# Fitting a minibinder to a Commensalibacter nitroreductase domain

A phenylalanine on one of the target's helices stands at the middle of this site, within reach of all three helices of a 64-residue minibinder. Around it lie other aromatic rings, several acidic side chains, and loops bearing lysine and arginine. The target is a nitroreductase domain-containing protein from Commensalibacter.

Target sequence: MNLKQIIHQRYATKKYNPNKKIPADLIEQLIELLQYTPTSINSQPYHFIVTGNPDGKKRVASSMASDFFIFNHDKVIDSSHSIVICSKTSIDRNYLTKTIQKAYNDGRINSLEKVEQQVNQYMSFVDLHNKVEHNAKSWMGKQCYIALGYLLLGAAALGIDATPIEGFDSKALDKEFNLTEQGYTSLVVVTLGYHADDDIFASLPKSRLDKDDLFTFC

Starting binder: SAEQILRIADMLAETQSPDHRAKFLRFIEREARELAREKGEDPDDPSDETVAEVAAKILSFFWY

Modelled complex:
């Protein structure tokens, strides 16, 4: 696998071939990749809705039915799969205890005394995010976008075309999947599949700022 | 530039099914008429800059 080729070949697909489906074993690899996304304090404040059948895709696309968002609708319908990346709306002590107890059970933490100590430390970190200019929702959203980056690169490494979509009615999508009741909100929809031969955006040159605008080397 | 924004919007319209292409283009036209009115332009002949401003709001969700 050549990283340079991957980052230049992948692009945000604008038109999918509706007759090409991602093999199930490749979808399972992407699901595992998402599960193992690194997050601050191992907070894991994400939730993923994965759909690849026509009814599930229609449910996701219903959030793109308005004239303002209609340009995203067909990408969802024609793609092989869609993954909605959602964020928790809050983190409390009970949730942190759950993640840190799991770390003890998995052998990452070797004493029960350390479990309680780490819950206290991580809860203080969450409280800090609630009090500083980065509220906890903003911080959690950043953690979820790490998963987005993982997914885009992982899909490309598997030869899968992917497009993130932020142009959707998040209130409608949250209602469609009862996300608010579950303590989640939708952040981004990712379409996954194989681009159509006539996707005119496939041949456009990429454009990025020069290295001098983006990097400081020291 | 307005010209570049309008070109990208036309290309995007071509990726749509005919029904959704029509909805997309009519939305831009409708919003451009309203924005032209707000700016003191003729709503029946909005400037390219006014039309591009509407298209740019949609393209703010555009990924390369």
């Amino acid at each position: 696998m050549n990283l340079k080729q991957i980052i230049h070949q992948r692009y945000a697909t604008k038109k999918y071939n509706p007759n090409k489906k991602i093999p199930a074993d490749l979808i399972e690899q992407l699901i595992e990749l998402l599960q193992y996304t690194p997050t601050s304090i191992n907070s894991q404040p994400y939730h993923f809705i994965v759909t690849g059948n026509p009814d599930g895709k229609k449910r996701v696309a219903s959030s793109m039915a308005s004239d303002f968002f209609i340009f995203n609708h067909d990408k969802v319908i024609d793609s092989s799969h869609s993954i909605v990346i959602c964020s928790k709306t809050s983190i409390d002590r009970n949730y942190l205890t759950k993640t840190i107890q799991k770390a003890y059970n998995d052998g990452r933490i070797n004493s029960l005394e350390k479990v309680e100590q780490q819950v206290n430390q991580y809860m203080s970190f969450v409280d800090l995010h609630n009090k500083v200019e980065h509220n906890a929702k903003s911080w959690m959203g950043k953690q979820c976008y790490i998963a987005l980056g993982y997914l885009l690169l992982g899909a490309a490494a598997l030869g899968i075309d992917a497009t993130p979509i932020e142009g959707f009615d998040s209130k409608a999508l949250d209602k469609e999947f009862n996300l608010t009741e579950q303590g989640y909100t939708s952040l981004v929809v990712v379409t996954l599949g194989y681009h159509a031969d006539d996707d005119i955006f496939a041949s456009l040159p990429k454009s990025r700022l020069d290295k001098d605008d983006l990097f400081t080397f020291c | 530039s307005a010209e570049q924004i309008l070109r990208i919007a036309d290309m995007l319209a071509e990726t749509q099914s005919p029904d959704h292409r029509a909805k997309f283009l009519r939305f831009i036209e409708r919003e451009a008429r309203e924005l032209a009115r707000e700016k003191g332009e003729d709503p029946d002949d909005p400037s390219d800059e006014t039309v591009a401003e509407v298209a740019a709001k949609i393209l703010s969700f555009f990924w390369y």

Every structure and every gain or loss in binding described here comes from calculation, with no measurement to confirm it. Each candidate is made from, and compared with, the best design so far, called the parent. All changes are to the binder.

## 1. F24P and F61Y

What happens when F24P in helix 2 is combined with F61Y in helix 3?

Prediction: The candidate is a poorer predicted binder, so the parent stays. Binder F24 rests against target F71, and binder F61 against target F68, F69, E166 and G167. The candidate cannot be placed reliably on the target. Proline may distort the helix, or tyrosine's hydroxyl may fit badly.

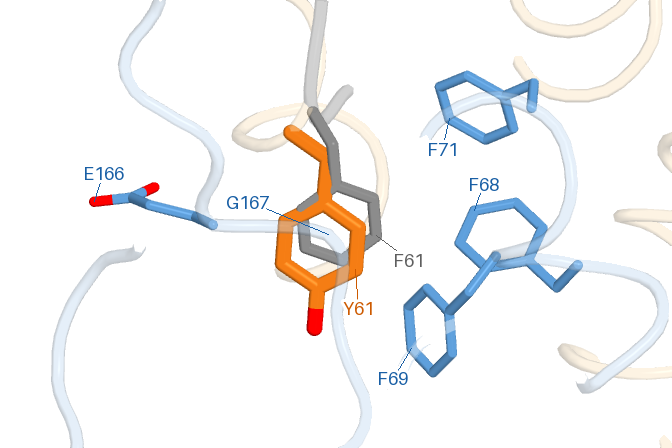
F61Y, with the old side chain in gray, the new one in orange, and target F68, F69, F71, E166 and G167 in blue. In every panel, a dashed line is a polar contact in that particular model; a bond that most other predictions lack is treated as absent in the text.

## 2. R30K

Does it matter which positive side chain sits in helix 2, as in R30K?

Prediction: The change is predicted to be tolerated, with no clear gain, and is not kept. Arginine forms a salt bridge with target D67, whereas the shorter lysine finds no lasting partner. That bridge apparently contributes little.

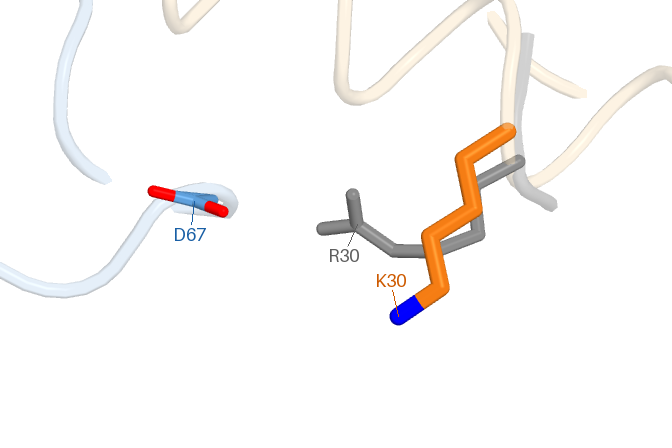
R30K beside target D67.

## 3. F27G

How does helix 2 respond when F27G takes away a side chain?

Prediction: The calculation disfavors it, and the parent stands. Binder F27 lies against target D67 and F68; with glycine, no dependable bound structure emerges. Lost packing and a more flexible helix are both plausible causes.

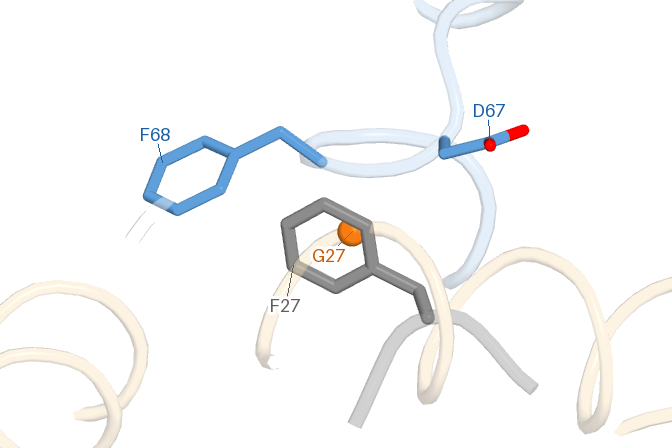
F27G with target D67 and F68.

## 4. F61H and W63F

What if F61H and W63F exchange the rings near the binder's C-terminus?

Prediction: This candidate is expected to be a weaker binder and is set aside. Binder F61 meets target F68 and F69, while binder W63 covers target P164 and E166 and hydrogen-bonds through its backbone to target K14. The new arrangement is uncertain. Histidine is more polar than the ring it replaces, and phenylalanine is smaller than tryptophan, so either could loosen the fit.

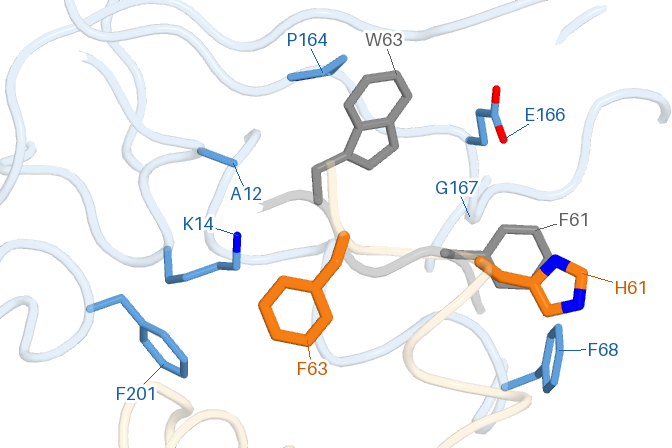
F61H and W63F among target K14, F68, P164 and E166.

## 5. M11E, L12E and F62W

What follows from M11E and L12E in helix 1, with F62W in the tail?

Prediction: The combination is computed to be unfavorable and is dropped. In the parent, M11 meets target I200, F201 and L204, L12 meets target F71 and F201, and F62 meets target K14 and F201. The candidate has no trustworthy placement. Burying glutamates against this greasy surface is probably costly, although the bulkier tryptophan may contribute.

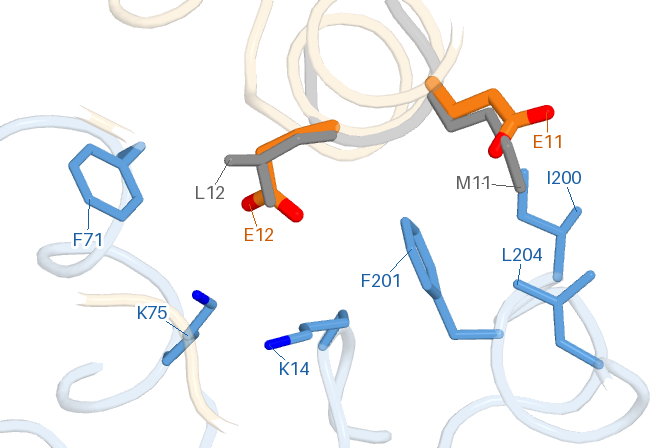
M11E and L12E near target F71, I200, F201 and L204.

## 6. I8E, S17R and Y64D

How do new charges fare when I8E goes into helix 1, S17R into the following loop and Y64D at the C-terminus?

Prediction: The result is a better predicted binder and becomes the parent. Binder R17 keeps serine's backbone hydrogen bond to target D74 and adds salt bridges to target D74 and D78. Where tyrosine only brushed the target, binder D64 makes a salt bridge and a backbone hydrogen bond with target R208. Position 8 grazes target F201 before and after. Complementary charges probably explain the gain, but no single change can claim it.

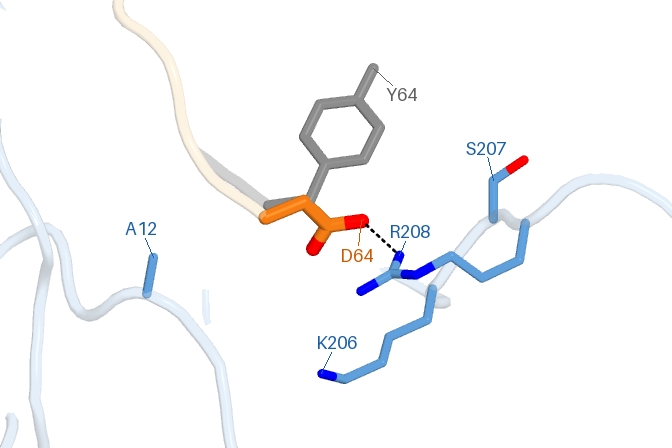
Y64D beside target A12, K206, S207 and R208.

## 7. F27I, R30W and K57R

What do F27I and R30W in helix 2 do together with K57R in helix 3?

Prediction: They are predicted to be very damaging, and none is kept. The parent's F27 contacts target D67 and F68, its R30 pairs with that same aspartate, and its K57 hardly reaches target F68. The new contacts cannot be read with confidence. Since glycine at 27 is also disfavored, losing that ring is a reasonable suspect, though the other changes may matter too.

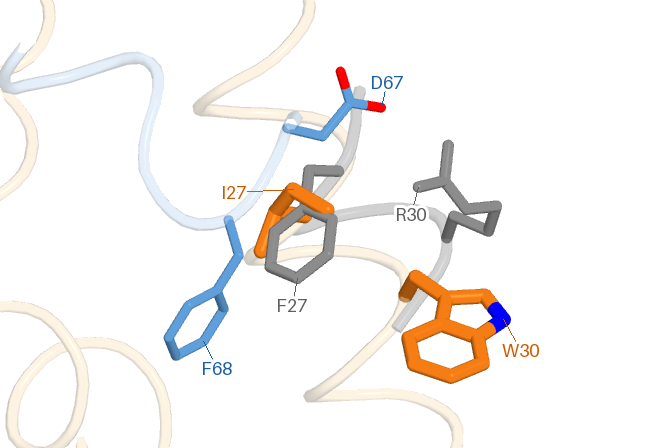
F27I and R30W next to target D67 and F68.

## 8. R17Y and I58K

Suppose R17Y removes a charge from the loop while I58K adds one to helix 3. What then?

Prediction: A far weaker binder is expected, so the parent remains. Tyrosine cannot reproduce the salt bridges from binder R17 to target D74 and D78. Lysine brings a charge to where binder I58 nestles against target F68 and F71. Either could be costly, and no reliable complex is available to distinguish them.

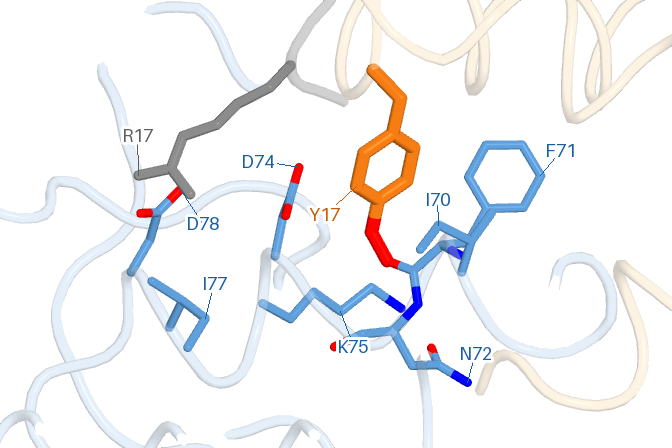
R17Y near target F71, D74, I77 and D78.

## 9. K23R

Does K23R, exchanging lysine for arginine in helix 2, make a difference?

Prediction: The change is computed to be favorable and is carried forward. Binder K23 simply leans on target I70. Arginine keeps that contact, adding a salt bridge to target D67 and a hydrogen bond to the backbone of target A65. Its longer reach and broad guanidinium group probably let it serve both partners.

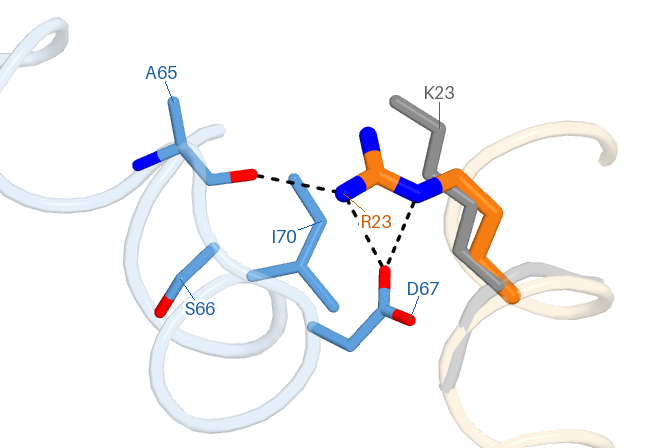
K23R with target A65, S66, D67 and I70.

## 10. E8Y, M11A and R17Q

Where does the balance fall with E8Y and M11A in helix 1 and R17Q in the loop?

Prediction: The calculation strongly disfavors this candidate, leaving the parent in place. Binder Y8 gains contact with target F201 and L204, but binder A11 no longer reaches that leucine. Glutamine at 17 retains the backbone hydrogen bond to target D74 while losing the salt bridges to target D74 and D78. Binder F61 also slips from target F71 and E166. These losses seem to outweigh both the new ring and an added hydrogen bond from binder W63 to target E166.

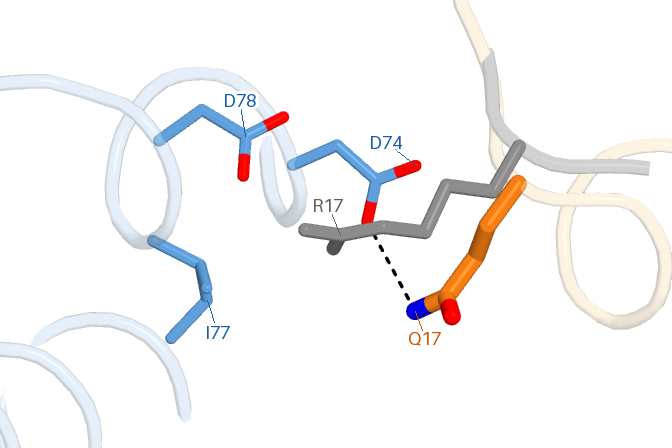
R17Q beside target D74, I77 and D78.

## 11. Q16M and F24P

What comes of pairing Q16M in the loop with F24P in helix 2?

Prediction: The pair gives a poorer predicted binder and is not adopted. Binder M16 keeps glutamine's contact with target F71 and adds target I70, while proline at 24 leaves the former for the latter. Binder L12 and F62 gain contacts, but binder R17 loses its salt bridge to target D74, and binder H20 leaves target H73. Proline, also present in candidate 1, may be disturbing the helix and its neighbors.

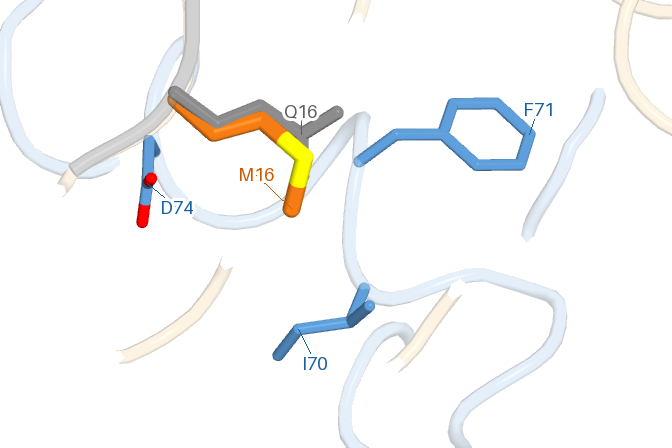
Q16M near target I70, F71 and D74.

## 12. Q16W and D64W

How does the site receive tryptophans in the loop and tail, Q16W and D64W?

Prediction: They are computed to be highly unfavorable and are discarded. Binder W16 stays against target F71 and adds a hydrogen bond to its backbone. Binder W64 settles against target K14 and F201 but gives up the salt bridge to target R208. Among other shifts, binder R17 loses its bridge to target D78. The added bulk apparently cannot make up for the lost charge pairs.

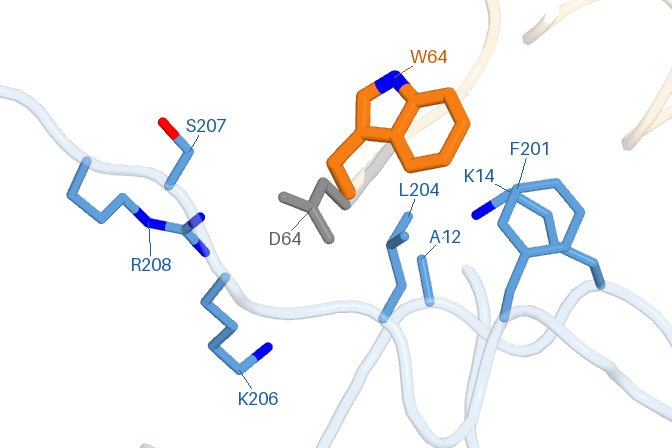
D64W among target K14, F201, S207 and R208.

## 13. F24G and R30K

What should we expect from F24G and R30K, both in helix 2?

Prediction: The pair is computed to be roughly neutral, and the parent is retained. Glycine only skims target F71, where the ring had rested, and lysine again loses the bridge to target D67. Binder A13 and Q16 gain interactions with target F71 as binder I58 and F61 lose theirs. The ring at 24 thus seems dispensable, suggesting that any cost of proline there comes from its backbone.

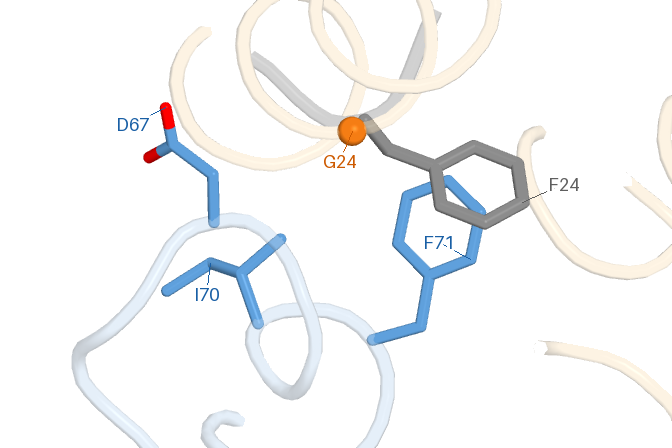
F24G with target D67, I70 and F71.

## 14. Q16M and F62L

What if Q16M is instead accompanied by F62L in the tail?

Prediction: This candidate is expected to be a much stronger binder and becomes the parent. Position 16 stays against target F71, now with a nonpolar side chain. Leucine at 62 keeps contact with target K14 but trades target F201 for F71. Binder D64 gains contact with target K206 and a hydrogen bond to the backbone of target S207. Better packing around the central ring and a better seated tail may explain the gain, though neither change is tested alone.

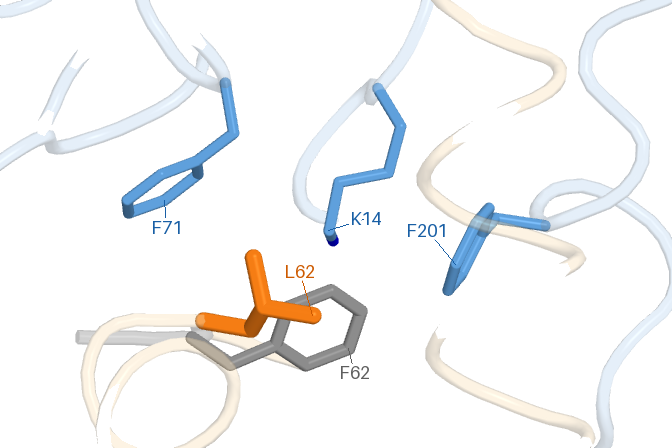
F62L with target K14, F71 and F201.

## 15. M16R

How does arginine suit the loop when M16R is the only change?

Prediction: It is predicted to be severely damaging, so methionine stays. Arginine still touches target F71 and adds hydrogen bonds to the backbones of target K14 and F71. Meanwhile, binder T15, H20 and D64 lose packing against target K14, D74 and K206, respectively. Confining a positive charge near the target's ring and lysine may cost more than the hydrogen bonds repay.

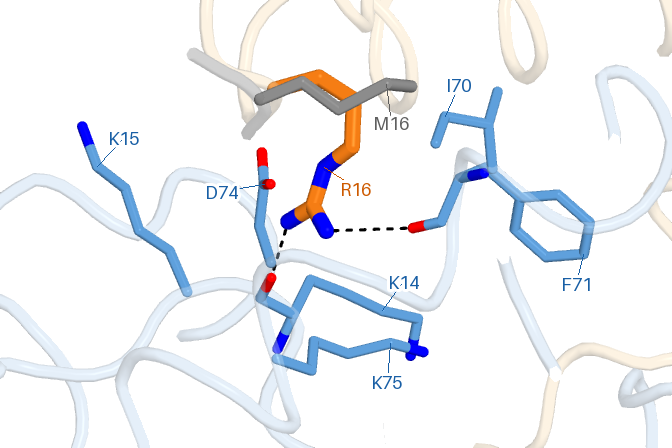
M16R near target K14, K15, F71 and D74.

## 16. R17K, F27G and D64E

What results when the charge-preserving changes R17K and D64E accompany F27G?

Prediction: The set is disfavored by the calculation and is not kept. Binder K17 holds the salt bridge to target D78 but loses the one to target D74. Binder E64 still pairs with target R208, without the backbone hydrogen bond to it or the contact with target K206. Glycine at 27 loses target F68. F27G is unfavorable alone in candidate 3, so the other changes need not be at fault.

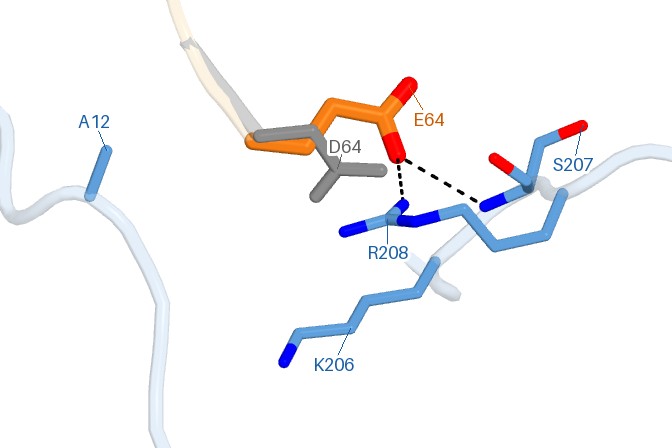
D64E beside target K206, S207 and R208.

## What this target wants from a binder

The best design is candidate 14, a far better predicted binder than the start. It carries I8E, Q16M, S17R, K23R, F62L and Y64D.

Final binder: SAEQILREADMLAETMRPDHRARFLRFIEREARELAREKGEDPDDPSDETVAEVAAKILSFLWD

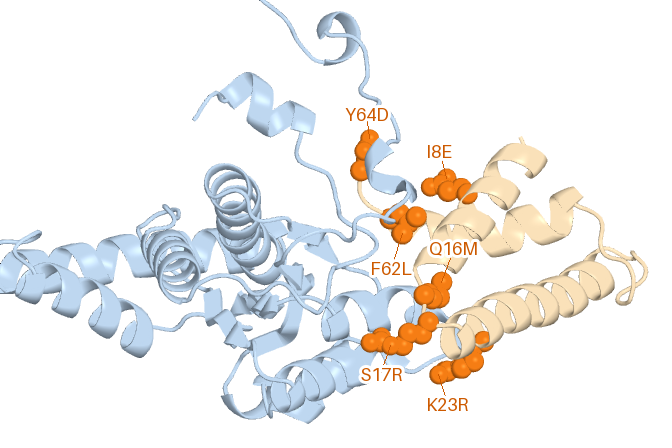
The whole final complex, with the target pale blue, the binder pale orange and the side chains that differ from the start as orange spheres.

The predictions favor a nonpolar center. Binder L12, M16, I58, F61 and L62 gather around target F71, binder F27 covers target F68, and binder M11 meets target I200, F201 and L204. Binder W63 extends the interface to target P164 and E166. Single changes support phenylalanine over glycine at 27 and methionine over arginine at 16; evidence for the others comes from combinations.

Around that center, the predictions favor matching charges: arginine at 17 for target D74 and D78, arginine at 23 for target D67 and the A65 backbone, and an acidic residue at 64 for target R208. Of these, only the change at 23 is tested alone. The binder's ring at 24 and salt bridge at 30 appear to matter less.

The calculations argue against charges at binder positions 11, 12, 16 and 58, proline at 24, and removing the ring at 27, though most of these warnings also rest on combined changes. They also suggest that extra hydrogen bonds or larger rings are poor bargains when they displace existing packing and charge pairs.